# Nanobody replacements at the surface of a trafficking protein particle complex subunit

The starting design is a nanobody (VHH) modelled against a trafficking protein particle complex subunit from Gamasina mites. All structures and binding outcomes are computational estimates, and none has been measured. Residues are numbered sequentially along each chain, without an antibody numbering scheme.

Target: MAVALALINKDNSPLYLRTVAEPANGEVAHKLLYMLHTSLDVVEEKVNSSVPGKNDSRDLCLGVLYSLDEYKLYGYVTNTKIKIVIIVELGVAVQFRDNDLRNWFNRLHQAYTEVISNPFYVAGEEIKSKKFEAVVNDIMRKQ

Starting design: DVQLQASGGGSVQAGGSLRLSCVASQNIKRFFTMGWYRQVPGSQRERVALIYLNHTTYAGSVEGRFTISRDNAKNSIYLQMNNLKPEDSAVYYCRAYSRNQYWGQGTQVTVSS

Folding the sequences together gives this model.
Amino acid sequence: MAVALALINKDNSPLYLRTVAEPANGEVAHKLLYMLHTSLDVVEEKVNSSVPGKNDSRDLCLGVLYSLDEYKLYGYVTNTKIKIVIIVELGVAVQFRDNDLRNWFNRLHQAYTEVISNPFYVAGEEIKSKKFEAVVNDIMRKQ
Amino acid sequence: DVQLQASGGGSVQAGGSLRLSCVASQNIKRFFTMGWYRQVPGSQRERVALIYLNHTTYAGSVEGRFTISRDNAKNSIYLQMNNLKPEDSAVYYCRAYSRNQYWGQGTQVTVSS
Repeated sequence: MAVALALINKDNSPLYLRTVAEPANGEVAHKLLYMLHTSLDVVEEKVNSSVPGKNDSRDLCLGVLYSLDEYKLYGYVTNTKIKIVIIVELGVAVQFRDNDLRNWFNRLHQAYTEVISNPFYVAGEEIKSKKFEAVVNDIMRKQ
Repeated sequence: DVQLQASGGGSVQAGGSLRLSCVASQNIKRFFTMGWYRQVPGSQRERVALIYLNHTTYAGSVEGRFTISRDNAKNSIYLQMNNLKPEDSAVYYCRAYSRNQYWGQGTQVTVSS
């Protein structure tokens, strides 16, 4: 039940944003995008309170950033300070599990690594890779 | 540090069009959100339109009539306002937001019946 996700550069500029909000209901889209935006301060707080070297490359998850209504936001930070945020909607048909969330983050991280390995990609620019988009579509379709 | 210069306001008859511009002093790709708010004297500023990378959102009262756009090369955002109504009369402010928020100076839009 991933309803939104973002990849965010180390300077907090967005690299990729995706929501499932209805086009005809701008309030839901605004709420999801607002929550992605406000999560940046929480991500920075968790990263700054972490002890260097305690997070090995296998556990870059920050856990729950915060909850609002039926939504929970989860964070993940790479060693190069790329931030990934996923919004999950709770109480729909299928409950997600923590292992699913870790799998989603790992797949997005790996997909991002492939994006930056392309010599034609300019670091810091919006991600427009179709291969990356396919990973996002698969994560959000399995709701 | 970040300065936003809004322009393009003016007076127009109902049914007319205006295009607002907001030029930032920094690369606008650095901001998570940019957009337009408006304020009528005695009221709070209200959201008009926001742009987040490749997403746009609109207040219901302006959807279908207003279009926000971004030009990264000019460090600018725009608000194309069509089919203007007297109730659209307000001071329009541009905003840029990442962790800190920045507001432009307002530009007055006046729509006469």

The binder lies across a target helix and a neighbouring strand. In CDR1, F32 sits among target I8, P14, L17, L36, H37 and L40, while K29 and R30 form salt bridges with target E125 and D11. CDR2 spans the strand around target L17 and the helix near H30. CDR3 meets the helix further along, where binder R99 pairs with target D41.

1. F32Y adds a hydroxyl to the CDR1 ring that sits among target I8, P14, L17, L36, H37 and L40. The mutant is far less likely to bind, by the model, and the starting design stays. No reliable pose emerges. This largely hydrophobic pocket probably offers the hydroxyl neither room nor a hydrogen-bond partner.

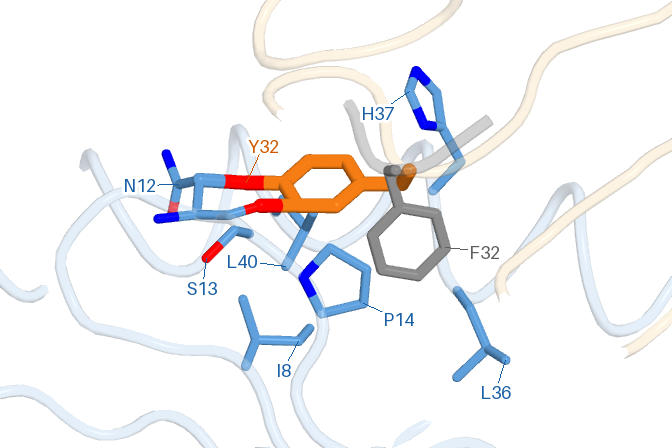
F32Y near target I8, P14, L36, H37 and L40, with the old side chain gray, the new one orange and target residues blue. Throughout, dashed lines are the polar contacts of just the one model drawn; the text follows the consensus of the predictions, so the two can differ.

2. L50Q+T57Q changes two CDR2 residues: L50 grazes target H30, and T57 rests against A29 and H30. The pair is predicted to diminish binding sharply and is dropped. The model cannot place the mutant with confidence. Long polar side chains may fit poorly against the helix, but the two effects cannot be separated.

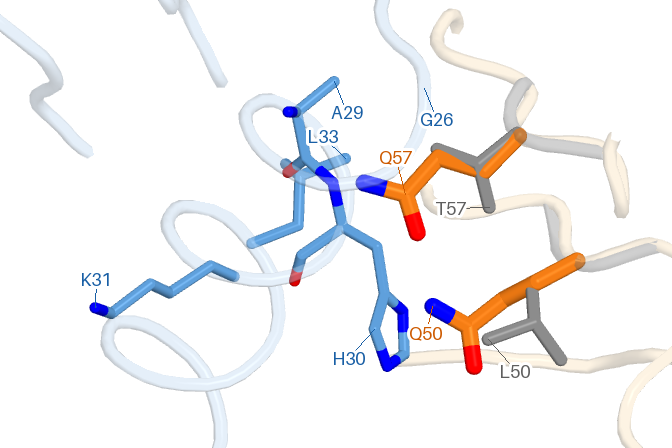
L50Q+T57Q laid onto the earlier design's pose, near target A29, H30 and L33.

3. H55W enlarges a CDR2 ring that hydrogen-bonds to the backbone of target L17 and contacts L17 and L33. The mutant is superior by the score and becomes the best design so far. W55 keeps these contacts and reaches R18 and T19, probably because the indole covers more of the strand while still offering an NH donor. Elsewhere, binder R99 gains a salt bridge with target E44 but nears the like-charged K83, and binder T33 loses its hydrogen bond to H37.

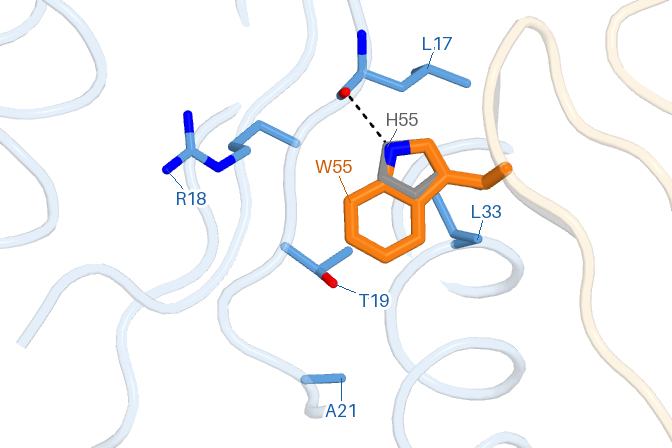
H55W beside target L17, R18, T19 and L33.

4. L53S+Y97S replaces CDR2 L53, which lies along target P14 through L17 and E126, and CDR3 Y97, which leans on H37. This mutant is expected to be a much weaker binder than the H55W design and is discarded. Its pose is uncertain. Lost nonpolar packing is a likely cause, though neither replacement is isolated.

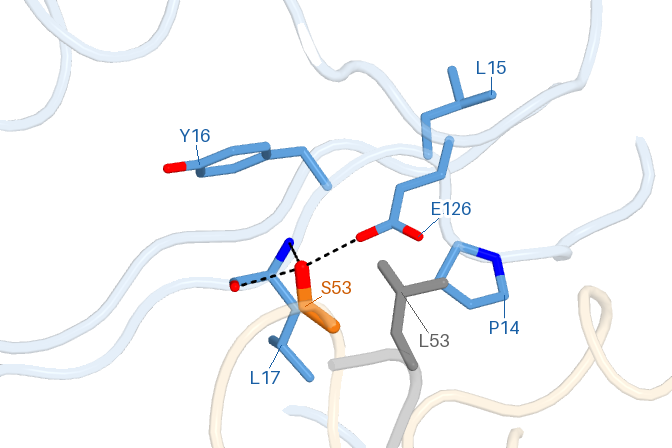
L53S beside target P14, L15, Y16, L17 and E126.

5. S98G removes the side chain of a CDR3 residue whose backbone hydrogen-bonds to target H37. The mutant is predicted to bind worse, so S98 stays. G98 only brushes H37, and binder T57 loses target A29, although W55 picks up P23. Glycine may leave the loop too flexible.

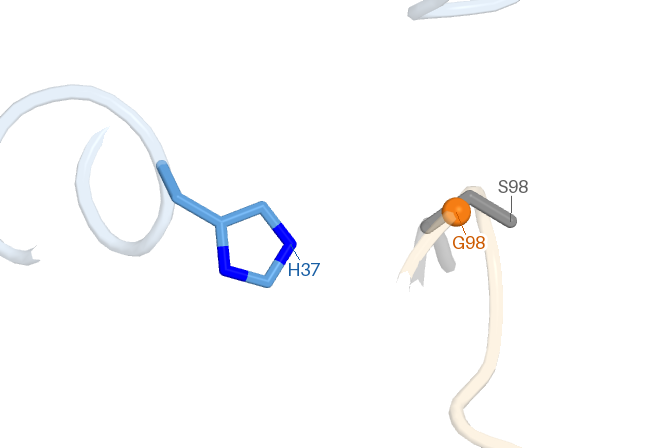
S98G next to target H37.

6. T57S takes a methyl group from the binder residue resting on target A29 and H30. The result is far inferior by the score and is not kept. No dependable pose is found, which suggests that the branched threonine matters for the fit against the helix or for the shape of CDR2.

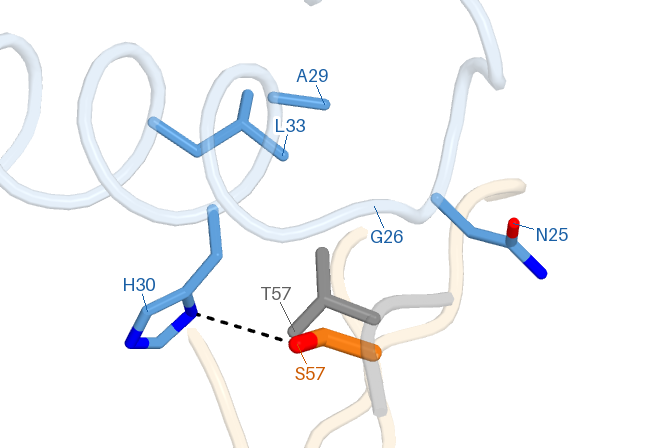
T57S near target A29, H30 and L33.

7. N54S shortens a CDR2 residue that only skims target L17 and E126. The replacement is predicted to boost binding and joins H55W in the best design so far. S54 remains in light contact with E126, and binder K29 now packs against E125 as well as pairing with its charge. These small shifts do not clearly explain the gain.

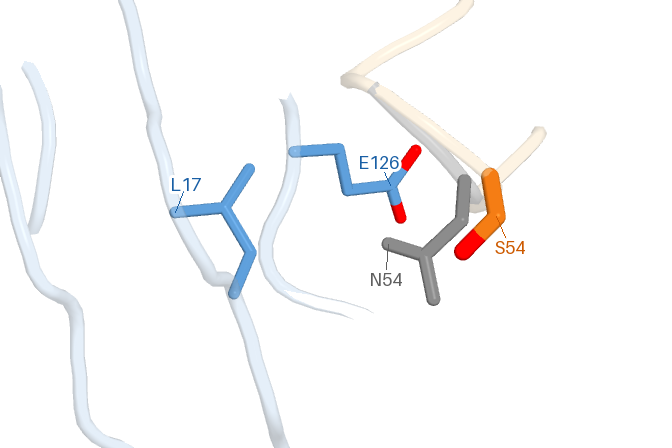
N54S near target L17 and E126.

8. T33Y puts a large ring at a CDR1 position that now makes only marginal contact with target H37. The mutant is predicted to bind much worse and is set aside. Y33 packs against and hydrogen-bonds to target H30, while binder Y97 gains Y34 and R99 pairs with D41. However, binder W55 loses packing on L17 and T19, and T57 loses A29. Accommodating the ring here apparently unseats CDR2.

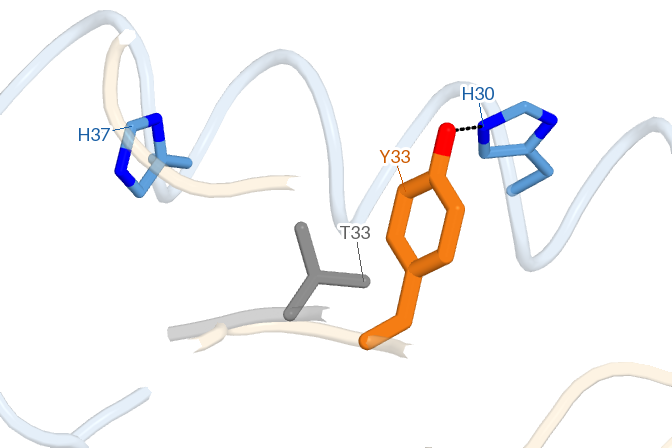
T33Y near target H30 and H37.

9. W55N replaces the binder indole that covers target L17, R18, T19 and L33 and bonds to the L17 backbone. By the model, the mutant is far less likely to bind, and W55 is retained. N55 hardly reaches L17 and the pose shifts. Binder Y52 loses its hydrogen bond to target H30, and new contacts, including one from the S54 backbone to E126, evidently do not compensate.

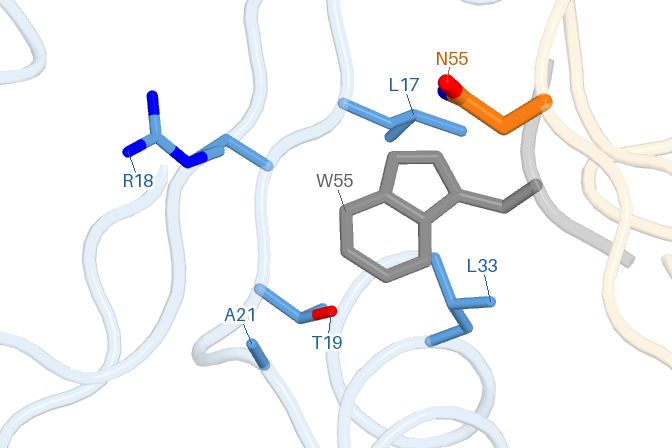
W55N beside target L17, R18, T19 and L33.

10. S98G, now in the design carrying N54S, again changes the residue whose backbone bonds to target H37. It is predicted to diminish binding greatly and is not adopted. The hydrogen bond survives this time, but packing is lost between binder W55 and target L17, and between binder K29 and target E125. Serine may therefore support the overall seating beyond that bond.

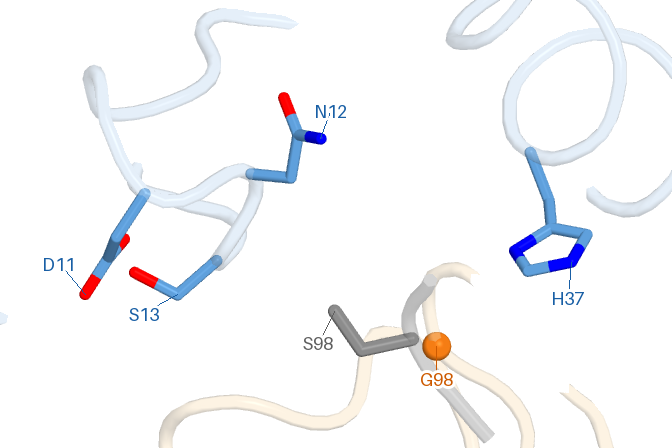
S98G with target D11, N12, S13 and H37.

11. S98R places a long, charged side chain at the same contact with target H37. This mutant is expected to be a far weaker binder, so serine stays. The model finds no convincing pose. Arginine may be too bulky for the space near target D11, N12 and S13.

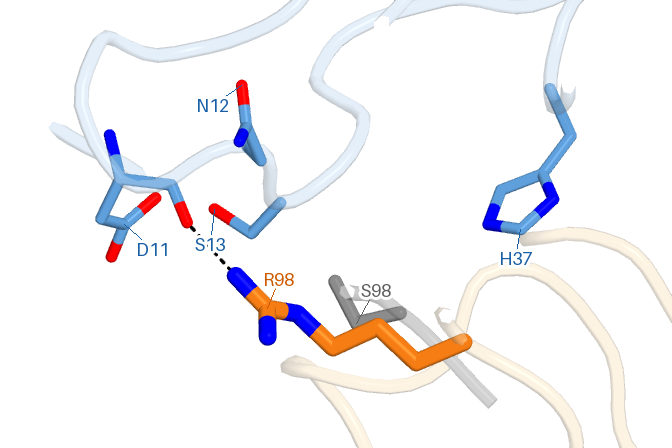
S98R with target D11, N12, S13 and H37.

12. K29R swaps the CDR1 lysine that packs against and forms a salt bridge with target E125. Predicted binding is essentially unchanged, and K29 is kept. R29 preserves the salt bridge without the packing, suggesting that either positive side chain can serve.

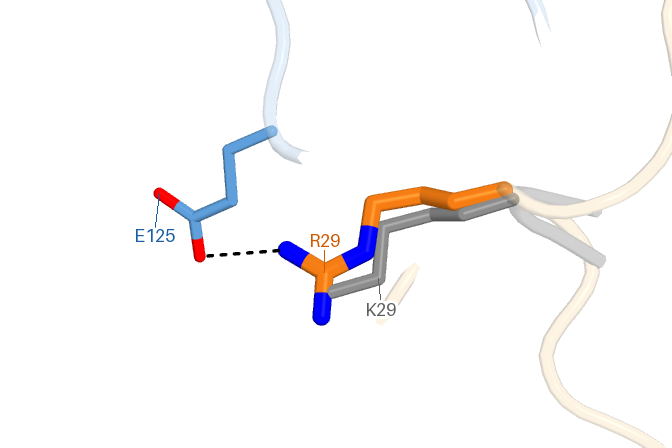
K29R next to target E125.

13. K29R+T33Y changes both the binder's partner for target E125 and its light contact with H37. The combination is far inferior by the score and is dropped. R29 leaves E125 and grazes S13 and P14, Y33 finds no stable contact, and binder F32 loses target L40. The single mutants point to T33Y as the likelier cause.

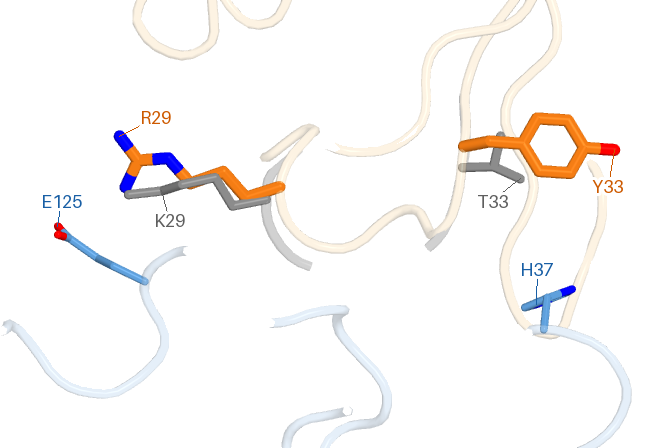
K29R+T33Y with target H37 and E125.

14. L53V shortens the binder leucine lying along target P14 through L17 and E126. The mutant is predicted to bind far worse, and L53 remains. No pose is well supported. Valine is also hydrophobic, so the reach and shape of leucine probably matter as well.

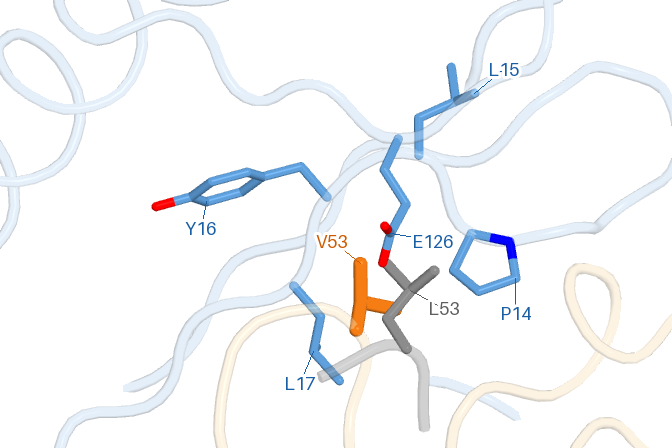
L53V beside target P14, L15, Y16, L17 and E126.

15. T33Y+Y97G adds a ring in CDR1 and removes one from CDR3, where T33 grazes target H37 and Y97 packs against it. The mutant is expected to be a stronger binder and becomes the best design so far. Y33 now lies against Y34 and H37, which G97 scarcely contacts. Binder R99 moves its salt bridge from target E44 to D41 and leaves K83, while K29 loses its packing on E125. Since T33Y alone scores poorly, removing Y97 probably frees room for the new ring. Y97G alone is untested.

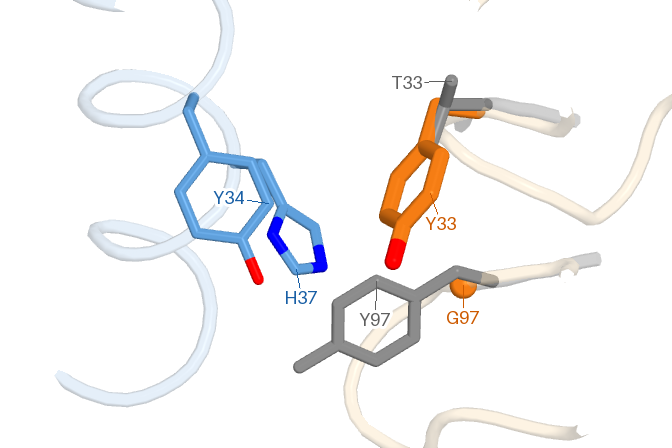
T33Y+Y97G beside target Y34 and H37.

16. T57V+S98G alters the binder's contact with target A29 and H30 and the residue whose backbone bonds to H37. The mutant is less likely to bind, by the model, and neither replacement is kept. V57 touches G26 and H30 but not A29, and G98 retains the hydrogen bond. S98G is unfavorable alone in earlier designs, so the effect of valine is unresolved.

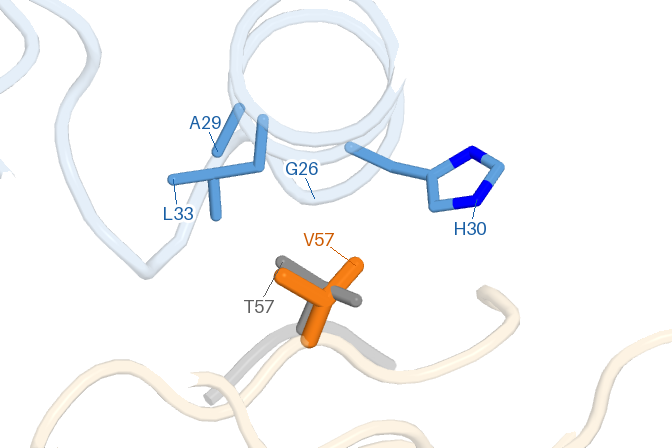
T57V near target G26, A29, H30 and L33.

17. W55N, now alongside Y33 and G97, again removes the indole from target L17, R18, T19 and L33. It is predicted to diminish binding severely and is discarded. N55 keeps the L17 backbone bond but none of the packing. Binder Y33 gains contact with target H30, while Y52 loses its bond there and L53 loses L15. The hydrogen bond alone appears insufficient at position 55.

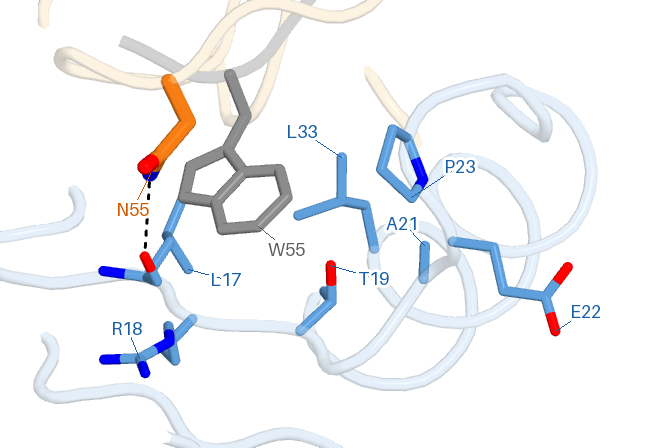
W55N beside target L17, R18, T19 and L33.

The best design overall is mutant 15, which carries T33Y+N54S+H55W+Y97G. It is predicted to bind far better than the start, with a confidently modelled interface.

Final design: DVQLQASGGGSVQAGGSLRLSCVASQNIKRFFYMGWYRQVPGSQRERVALIYLSWTTYAGSVEGRFTISRDNAKNSIYLQMNNLKPEDSAVYYCRAGSRNQYWGQGTQVTVSS

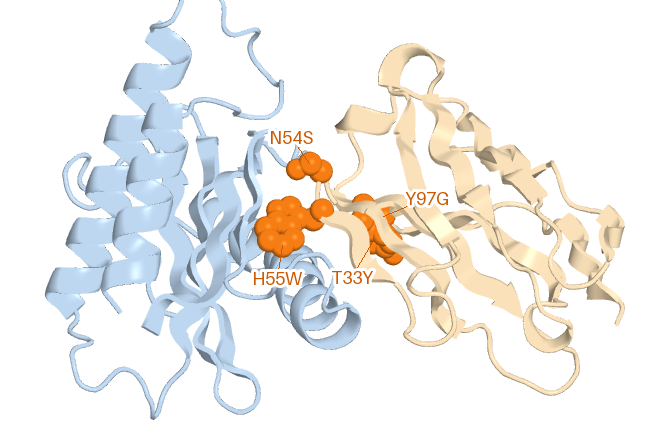
The final complex, with the target pale blue, the binder pale orange and the side chains that differ from the start as orange spheres.

For this target, the predictions favor a hydrophobic core of binder F32 in the pocket by target L36 and L40, L53 along P14 through L17, and W55 covering the strand while bonding to its backbone. On the helix, they favor binder T57 against A29 and H30, Y52 bonded to H30, and S98 at H37. A tyrosine at binder position 33 suits target Y34 and H37 when paired with glycine at 97. At the rim, serine at 54 is preferred to asparagine and bonds to target E126 in the final model. Positive side chains meet the target's acidic residues: lysine or arginine at 29 for E125, and the unvaried R47 and R99 for E27 and D41.

The predictions argue against a hydroxyl on the ring at binder position 32, smaller side chains at 53, 55 or 57, glycine or arginine at 98, and tyrosines at both 33 and 97.